Designing a minibinder for an MmcQ/YjbR family protein

The starting design is a 94-residue minibinder that rests its strands, a helix and neighboring loops against an MmcQ/YjbR family DNA-binding protein from Bacteroidales. All structures and binding outcomes here come from computation, not experiment.

Target: MNLEDFRNLCLSFPCAKENSPWTEPQYQNLVTFTVADKWFCLLDMDKKACNLKCPVESVTELQDKYQGVQPAWHMNKTHWITVLLDSDVPAEEIKILVKQAYDLIVASLSKSKRAELGLSQ

Starting design: SELTAEELTALLRRLAPRLAREGPVEISFAMPSSSGYTRGTVSLEPVPEPEYPPDLRAKLDRAARSIEEQGPDAPVYIDDDDREELAEIVRELQ

Predicted complex (target, then binder):
Amino acid sequence: MNLEDFRNLCLSFPCAKENSPWTEPQYQNLVTFTVADKWFCLLDMDKKACNLKCPVESVTELQDKYQGVQPAWHMNKTHWITVLLDSDVPAEEIKILVKQAYDLIVASLSKSKRAELGLSQ
Amino acid sequence: SELTAEELTALLRRLAPRLAREGPVEISFAMPSSSGYTRGTVSLEPVPEPEYPPDLRAKLDRAARSIEEQGPDAPVYIDDDDREELAEIVRELQ
Repeated sequence: MNLEDFRNLCLSFPCAKENSPWTEPQYQNLVTFTVADKWFCLLDMDKKACNLKCPVESVTELQDKYQGVQPAWHMNKTHWITVLLDSDVPAEEIKILVKQAYDLIVASLSKSKRAELGLSQ
Repeated sequence: SELTAEELTALLRRLAPRLAREGPVEISFAMPSSSGYTRGTVSLEPVPEPEYPPDLRAKLDRAARSIEEQGPDAPVYIDDDDREELAEIVRELQ
């Protein structure tokens, strides 16, 4: 999956925002995607790799299934995975994993915060 | 209770015996807060490690390892699960 398609996928979800949180030159390749200011994805544009929030029980299973799913960089390895966008991971699986990451963050929001943002129950 | 940037910075300084074991390091971090997200930077120097009770020592070791494993010379992300764990450690240190 190319970087522009991946970026558009992340931004397709309700209230999703793109951020460039660091000003240091060595971090200009890093982009984050958030809902309610909580991160569901970090994209490394130079490595063509993303970090995605993941159910704890799925982390090892996905790493065993795909060479392109690795222990997370920049985040804890318990709740995050790294996905190489140019790998054995099919584009349809990447779409499922990004949606799952987004849904996990939305589910972590309070009911009142979800209602404020117009997000589903 | 929610972990503040000040509390995280203080905790990172208490982790300096491990995090800065091989020399000075600078840690950049980001974490969510109730009003958005917060960024910070802390400079750590090598220092001797104090004695801690074994259970607290184990928690400090896990926290330091988790931070080290997120990558050398890279920003560290403190998600909500990290924040809960680190906040518990902060309460035990008080």

The binder's third strand pairs its backbone with target H74 through Y77, whose ring meets target W39 and M75. Binder A30, Y37 and P75 touch target W39, P21 and the W22/Y27 pair, respectively. An acidic binder stretch, D79 to D82, faces target K38, K53 and N76. Each step mutates the binder and is compared with the baseline, the best design so far.

1. Problem: What does E69F/Q70L/Y77Q do, changing the second helix and third strand together? Solution: It is expected to hurt greatly. E69 and Q70 made backbone hydrogen bonds to target K77 and H74, and Y77 covered target W39 and M75. The variant cannot be placed reliably, and no single mutation can be blamed. The starting design remains the baseline.

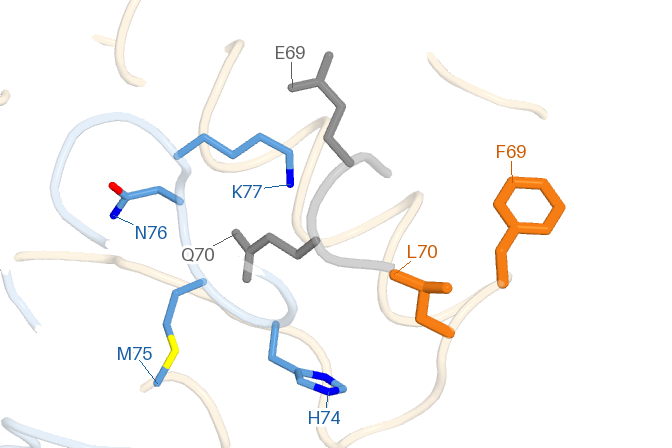
Q70L and E69F near target H74, M75, N76 and K77, with the variant laid onto the earlier pose, old side chains gray, new ones orange and target residues blue. These views use one predicted model apiece and draw its polar contacts as dashes; a bond that most other predictions lack is treated as absent in the text.

2. Problem: How does Y77F, which removes only a hydroxyl, fare? Solution: This is computed to be highly unfavorable and is dropped. No trustworthy pose emerges, although phenylalanine could in principle make the same contacts with target W39, M75 and H74. The contacts do not explain the loss.

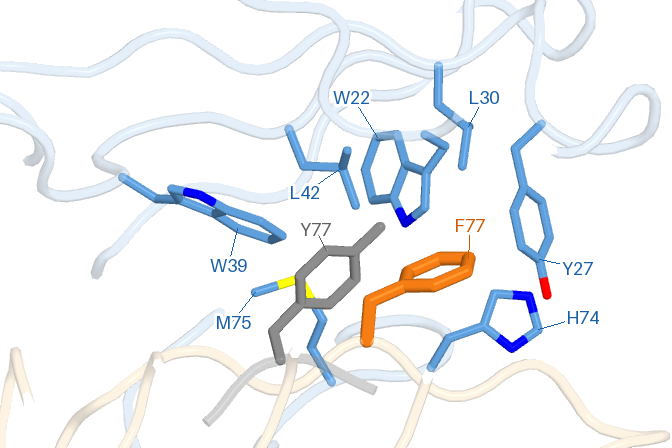
Y77F among target W22, W39, H74 and M75.

3. Problem: What follows from D79S, in the loop after the third strand? Solution: It is predicted to be very harmful and is discarded. D79 formed a salt bridge with target K53 and hydrogen bonds with target N76 and W80. Short, uncharged serine probably cannot replace that network, and the binder's placement becomes uncertain.

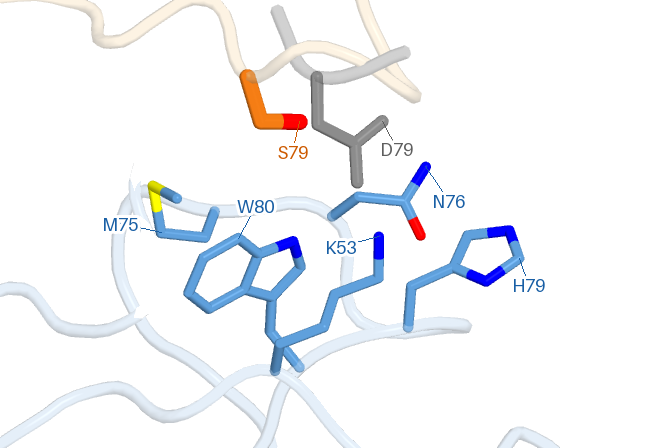
D79S beside target K53, N76 and W80.

4. Problem: What happens with Y77P, within the third strand? Solution: The variant is expected to be a much weaker binder, so Y77 stays. No dependable pose is found. Proline has neither an aromatic ring nor a backbone NH, which plausibly costs both the packing against target W39 and M75 and the pairing with target H74.

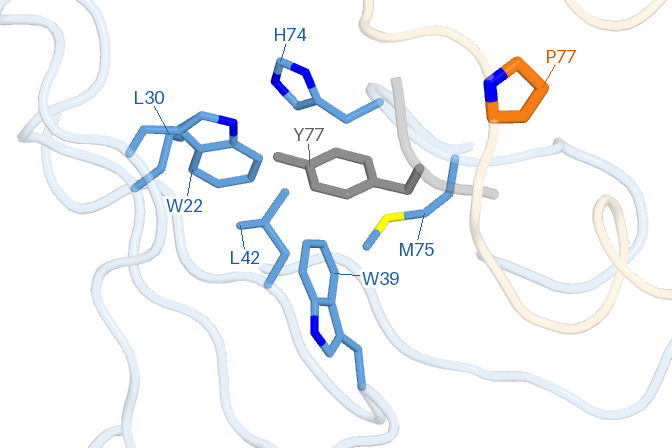
Y77P near target W39, H74 and M75, with the variant laid onto the earlier pose.

5. Problem: And P75T, in the loop before that strand? Solution: It is expected to hurt badly and is left behind. P75 lay against target W22 and Y27, whereas the threonine variant has no clear position on the target. Proline may both suit those aromatic faces and stiffen the loop.

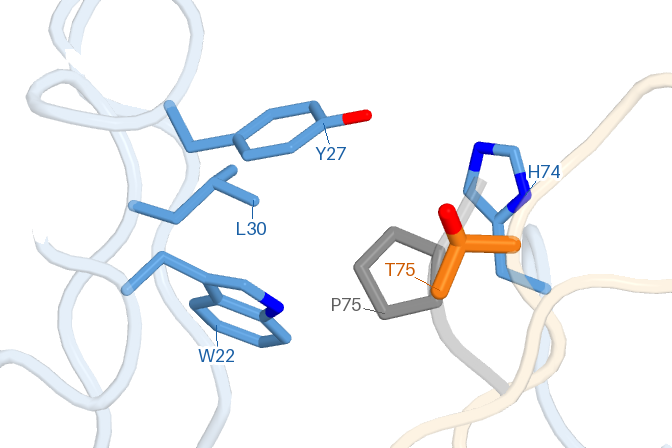
P75T beside target W22 and Y27.

6. Problem: What is the effect of Q70F, on the second helix? Solution: It is predicted to be helpful and becomes the baseline. Q70 touched target H74 and M75, while F70 lies against target M75 and N76, where a nonpolar ring likely suits the methionine. The pose shifts: binder D73 and P75 engage target H74, and binder P32 reaches target W39 as A30 leaves it. Hydrogen bonds from binder E69 to target K77 and binder D79 to target N76 are lost.

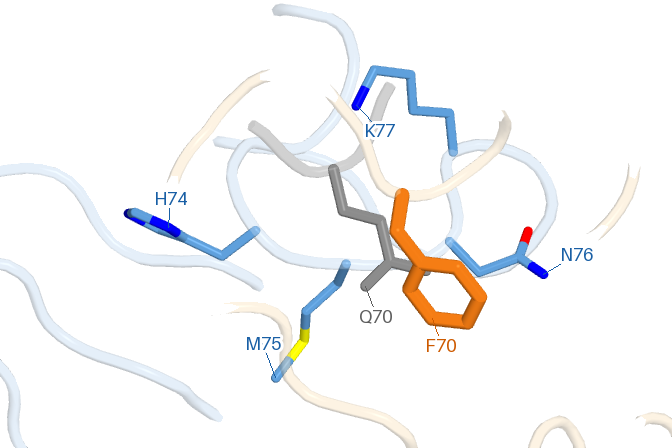
Q70F with target H74, M75, N76 and K77.

7. Problem: What does the loop mutation S34P do? Solution: It is predicted to be harmless but brings no gain, so it is not kept. S34 had no lasting contact, and proline only grazes target D37, suggesting a peripheral position.

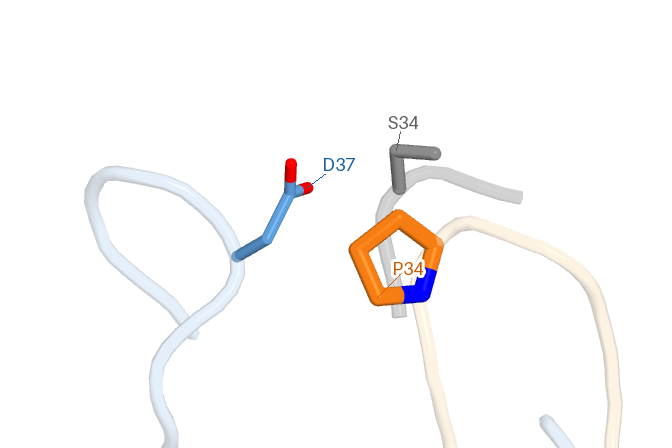
S34P near target D37.

8. Problem: How does A30F/Y37I/Y77F, spread across three strands, perform? Solution: The combination is computed to be favorable and is the new baseline. In the shifted pose A30 touched target W22, and F30 extends to target Y27 as well. I37 keeps target P21 and trades tyrosine's packing and hydrogen bond with target W39 for contact with W22. F77 retains the hydrophobic contacts and backbone pairing of Y77. Fuller coverage of the aromatic patch may explain the gain, but credit cannot be divided. Y77F fared poorly in step 2, so its effect evidently depends on context.

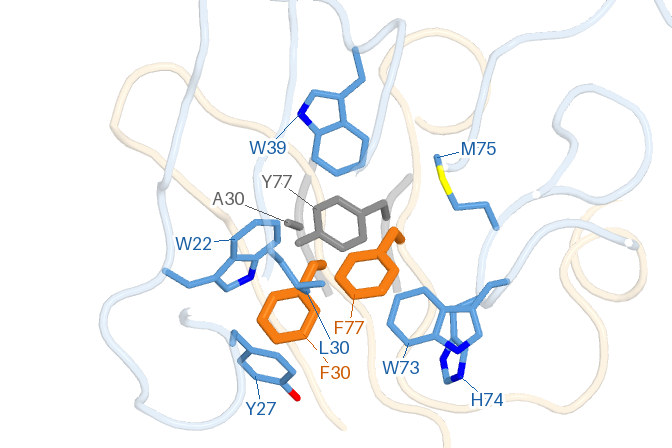
Y77F and A30F among target W22, Y27, L30, W39, H74 and M75.

9. Problem: What comes of D79M, an exchange of charge for a flexible nonpolar chain? Solution: It is predicted to be severely harmful and is rejected. Methionine nestles against target W39, M75 and W80 but gives up the salt bridge to target K53 and the hydrogen bond to W80. Binder F77 also loses target L30, and binder D81 loses its bridge to target K38. As with serine, the missing carboxylate is a likely cause.

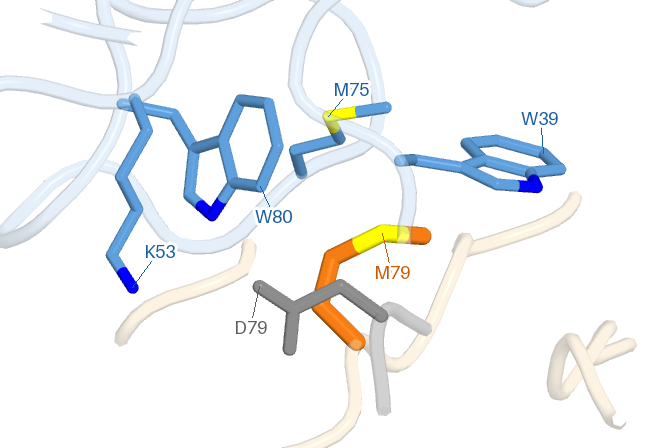
D79M among target W39, K53, M75 and W80.

10. Problem: How does V76L affect the third strand? Solution: It is computed to be strongly unfavorable, so valine stays. V76 only brushed target H74, yet the leucine variant yields no reliable pose. Contacts do not account for this, though beta-branched valine may help maintain the strand.

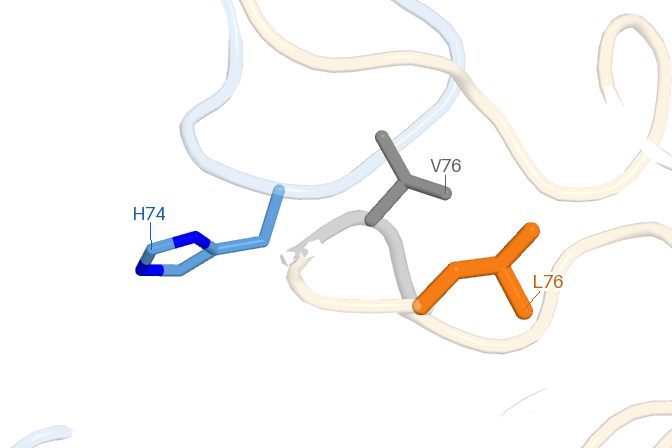
V76L beside target H74.

11. Problem: What does S34P do on the present baseline? Solution: It is computed to be neutral and is not adopted. Neither residue holds a contact with the target. Binder F30 gains contact with target E24, without apparent benefit.

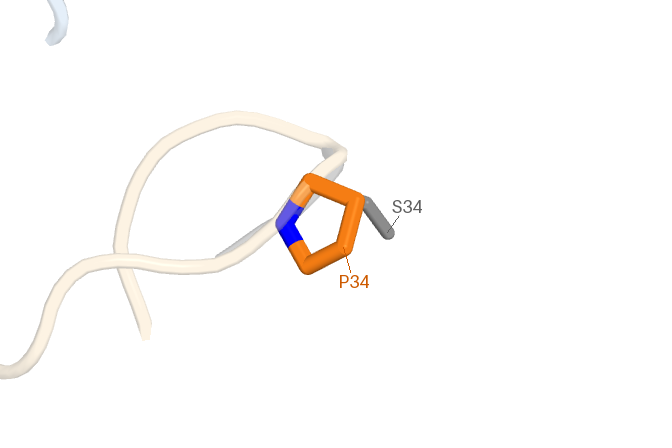
S34P, with no target residue close enough to be drawn.

12. Problem: What about E69S, which shortens a helix side chain and removes its charge? Solution: It is expected to make little difference, and the baseline stands. Serine preserves the hydrogen bond to target N76 and the backbone bond with target K77 that E69 makes in this baseline, so the charge seems dispensable.

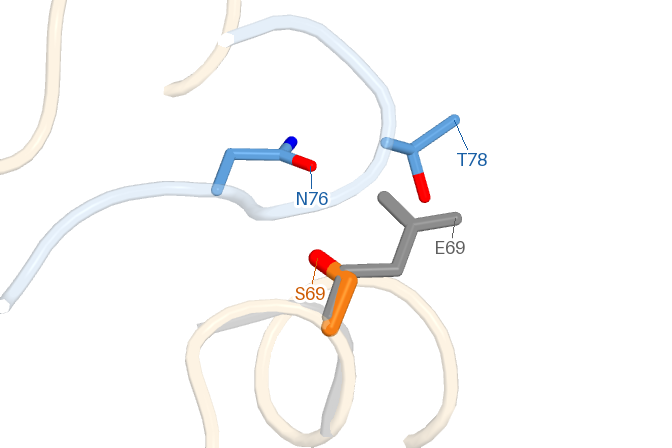
E69S near target N76 and T78.

13. Problem: How does I37H/F77I/D79L turn out? Solution: It is expected to be a far weaker binder and is set aside. H37 hardly reaches target P21 and loses W22. I77 keeps the backbone pairing but lets go of target W22, L30 and L42. L79 touches target W39, M75 and W80 but forfeits the K53 salt bridge. The pose also shifts, and any of these changes could contribute.

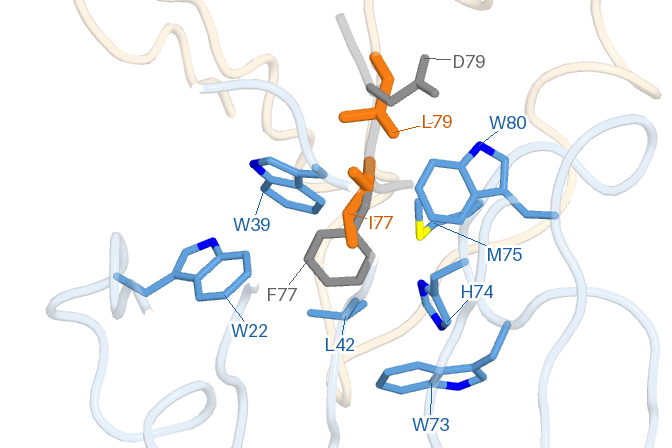
F77I and D79L among target W22, W39, L42, M75 and W80.

14. Problem: What results from S66L, on the second helix? Solution: It is expected to help and is carried forward as the baseline. S66 had no persistent contact, and leucine just skims target N76. Binder F30 gains target E24, but that brought no benefit in step 11. The contacts explain little; leucine may instead stabilize the helix.

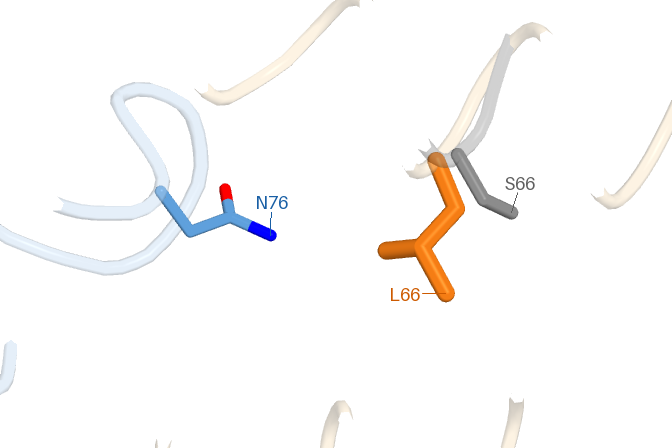
S66L near target N76.

15. Problem: What does I37E/A74G/P75A do to the second strand and the loop before the third? Solution: It is computed to be unfavorable and is not retained. E37 still touches target P21 and W22, adding a hydrogen bond to W22. G74 loses a faint contact with target H74, while A75 keeps proline's contacts with target Y27 and H74. Elsewhere, binder R39 gains a hydrogen bond to target P21, but binder F30 loses target E24 and binder E69 its bond with target K77. A looser loop or a charge in a nonpolar patch could be responsible.

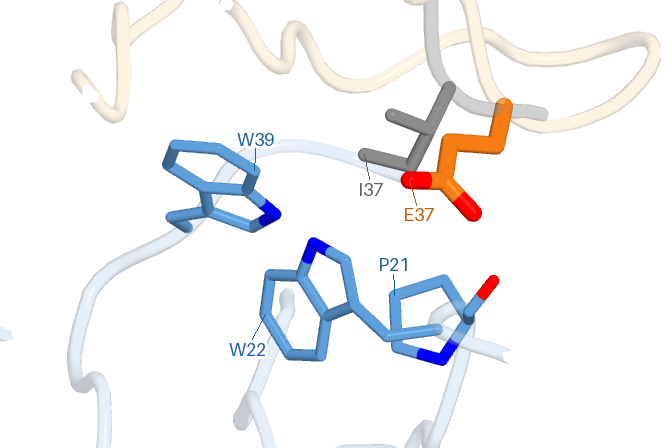
I37E among target P21, W22 and W39.

16. Problem: How does F30W/E69A/F70I compare? Solution: It is predicted to be harmless, with no advantage, so the baseline is unchanged. W30 covers target W22, E24 and Y27 as F30 did, and I70 keeps target M75 and N76. A69 loses target N76 and T78 but retains the backbone bond with target K77. Similar nonpolar coverage may be enough.

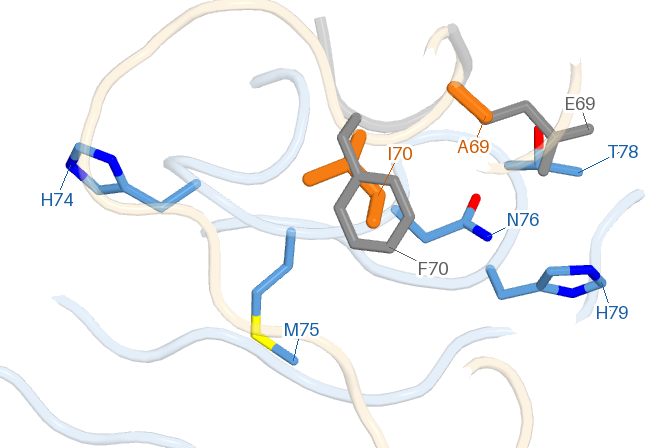
F70I and E69A near target M75, N76 and T78.

17. Problem: What happens when E69W places a large ring on the second helix? Solution: It is computed to be about neutral and is not kept. W69 settles against target H74, M75 and N76, giving up glutamate's hydrogen bonds, while binder F70 loses its contacts with target M75, N76 and K77. One ring appears simply to replace the other.

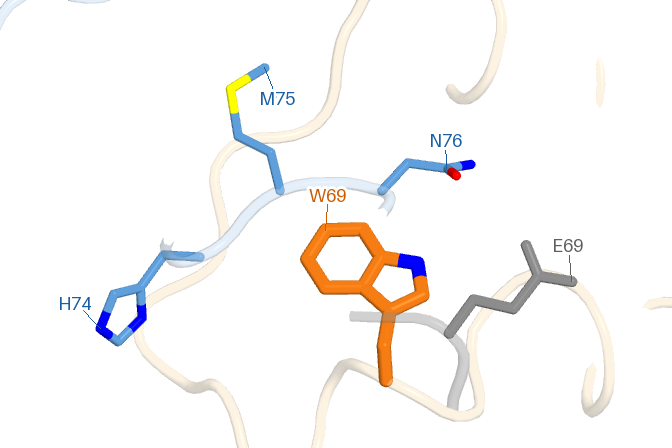
E69W beside target H74, M75 and N76, with the old binder laid onto the new pose.

The best design is that of step 14, carrying A30F/Y37I/S66L/Q70F/Y77F. It is expected to be a much stronger binder than the start, and its modelled interface is confident.

Final design: SELTAEELTALLRRLAPRLAREGPVEISFFMPSSSGITRGTVSLEPVPEPEYPPDLRAKLDRAARLIEEFGPDAPVFIDDDDREELAEIVRELQ

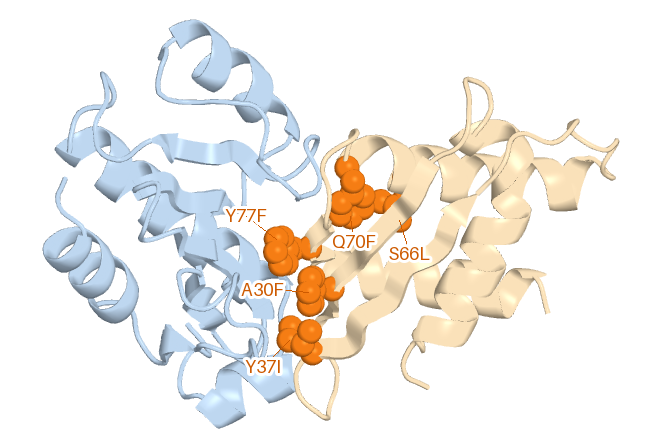
The final complex, with the target pale blue, the binder pale orange and side chains that differ from the start as orange spheres.

The predictions favor a nonpolar center flanked by acidic residues. Binder position 77 suits an aromatic ring among target W22, L30, W39 and L42, with its backbone paired to target H74. They also favor a large ring at binder 30 over target W22 and Y27, and a hydrophobic residue at 70 against target M75. Binder I37 and L66 belong to the preferred design, though I37 is never tested alone and L66's role is unclear. Binder D79 appears essential for engaging target K53 and W80, supported by D81 bridging to target K38 and K53.

Binder positions 34 and 69 look tolerant. The predictions argue against removing the carboxylate at 79, even for more packing, against proline at 77, and against replacing P75 or V76.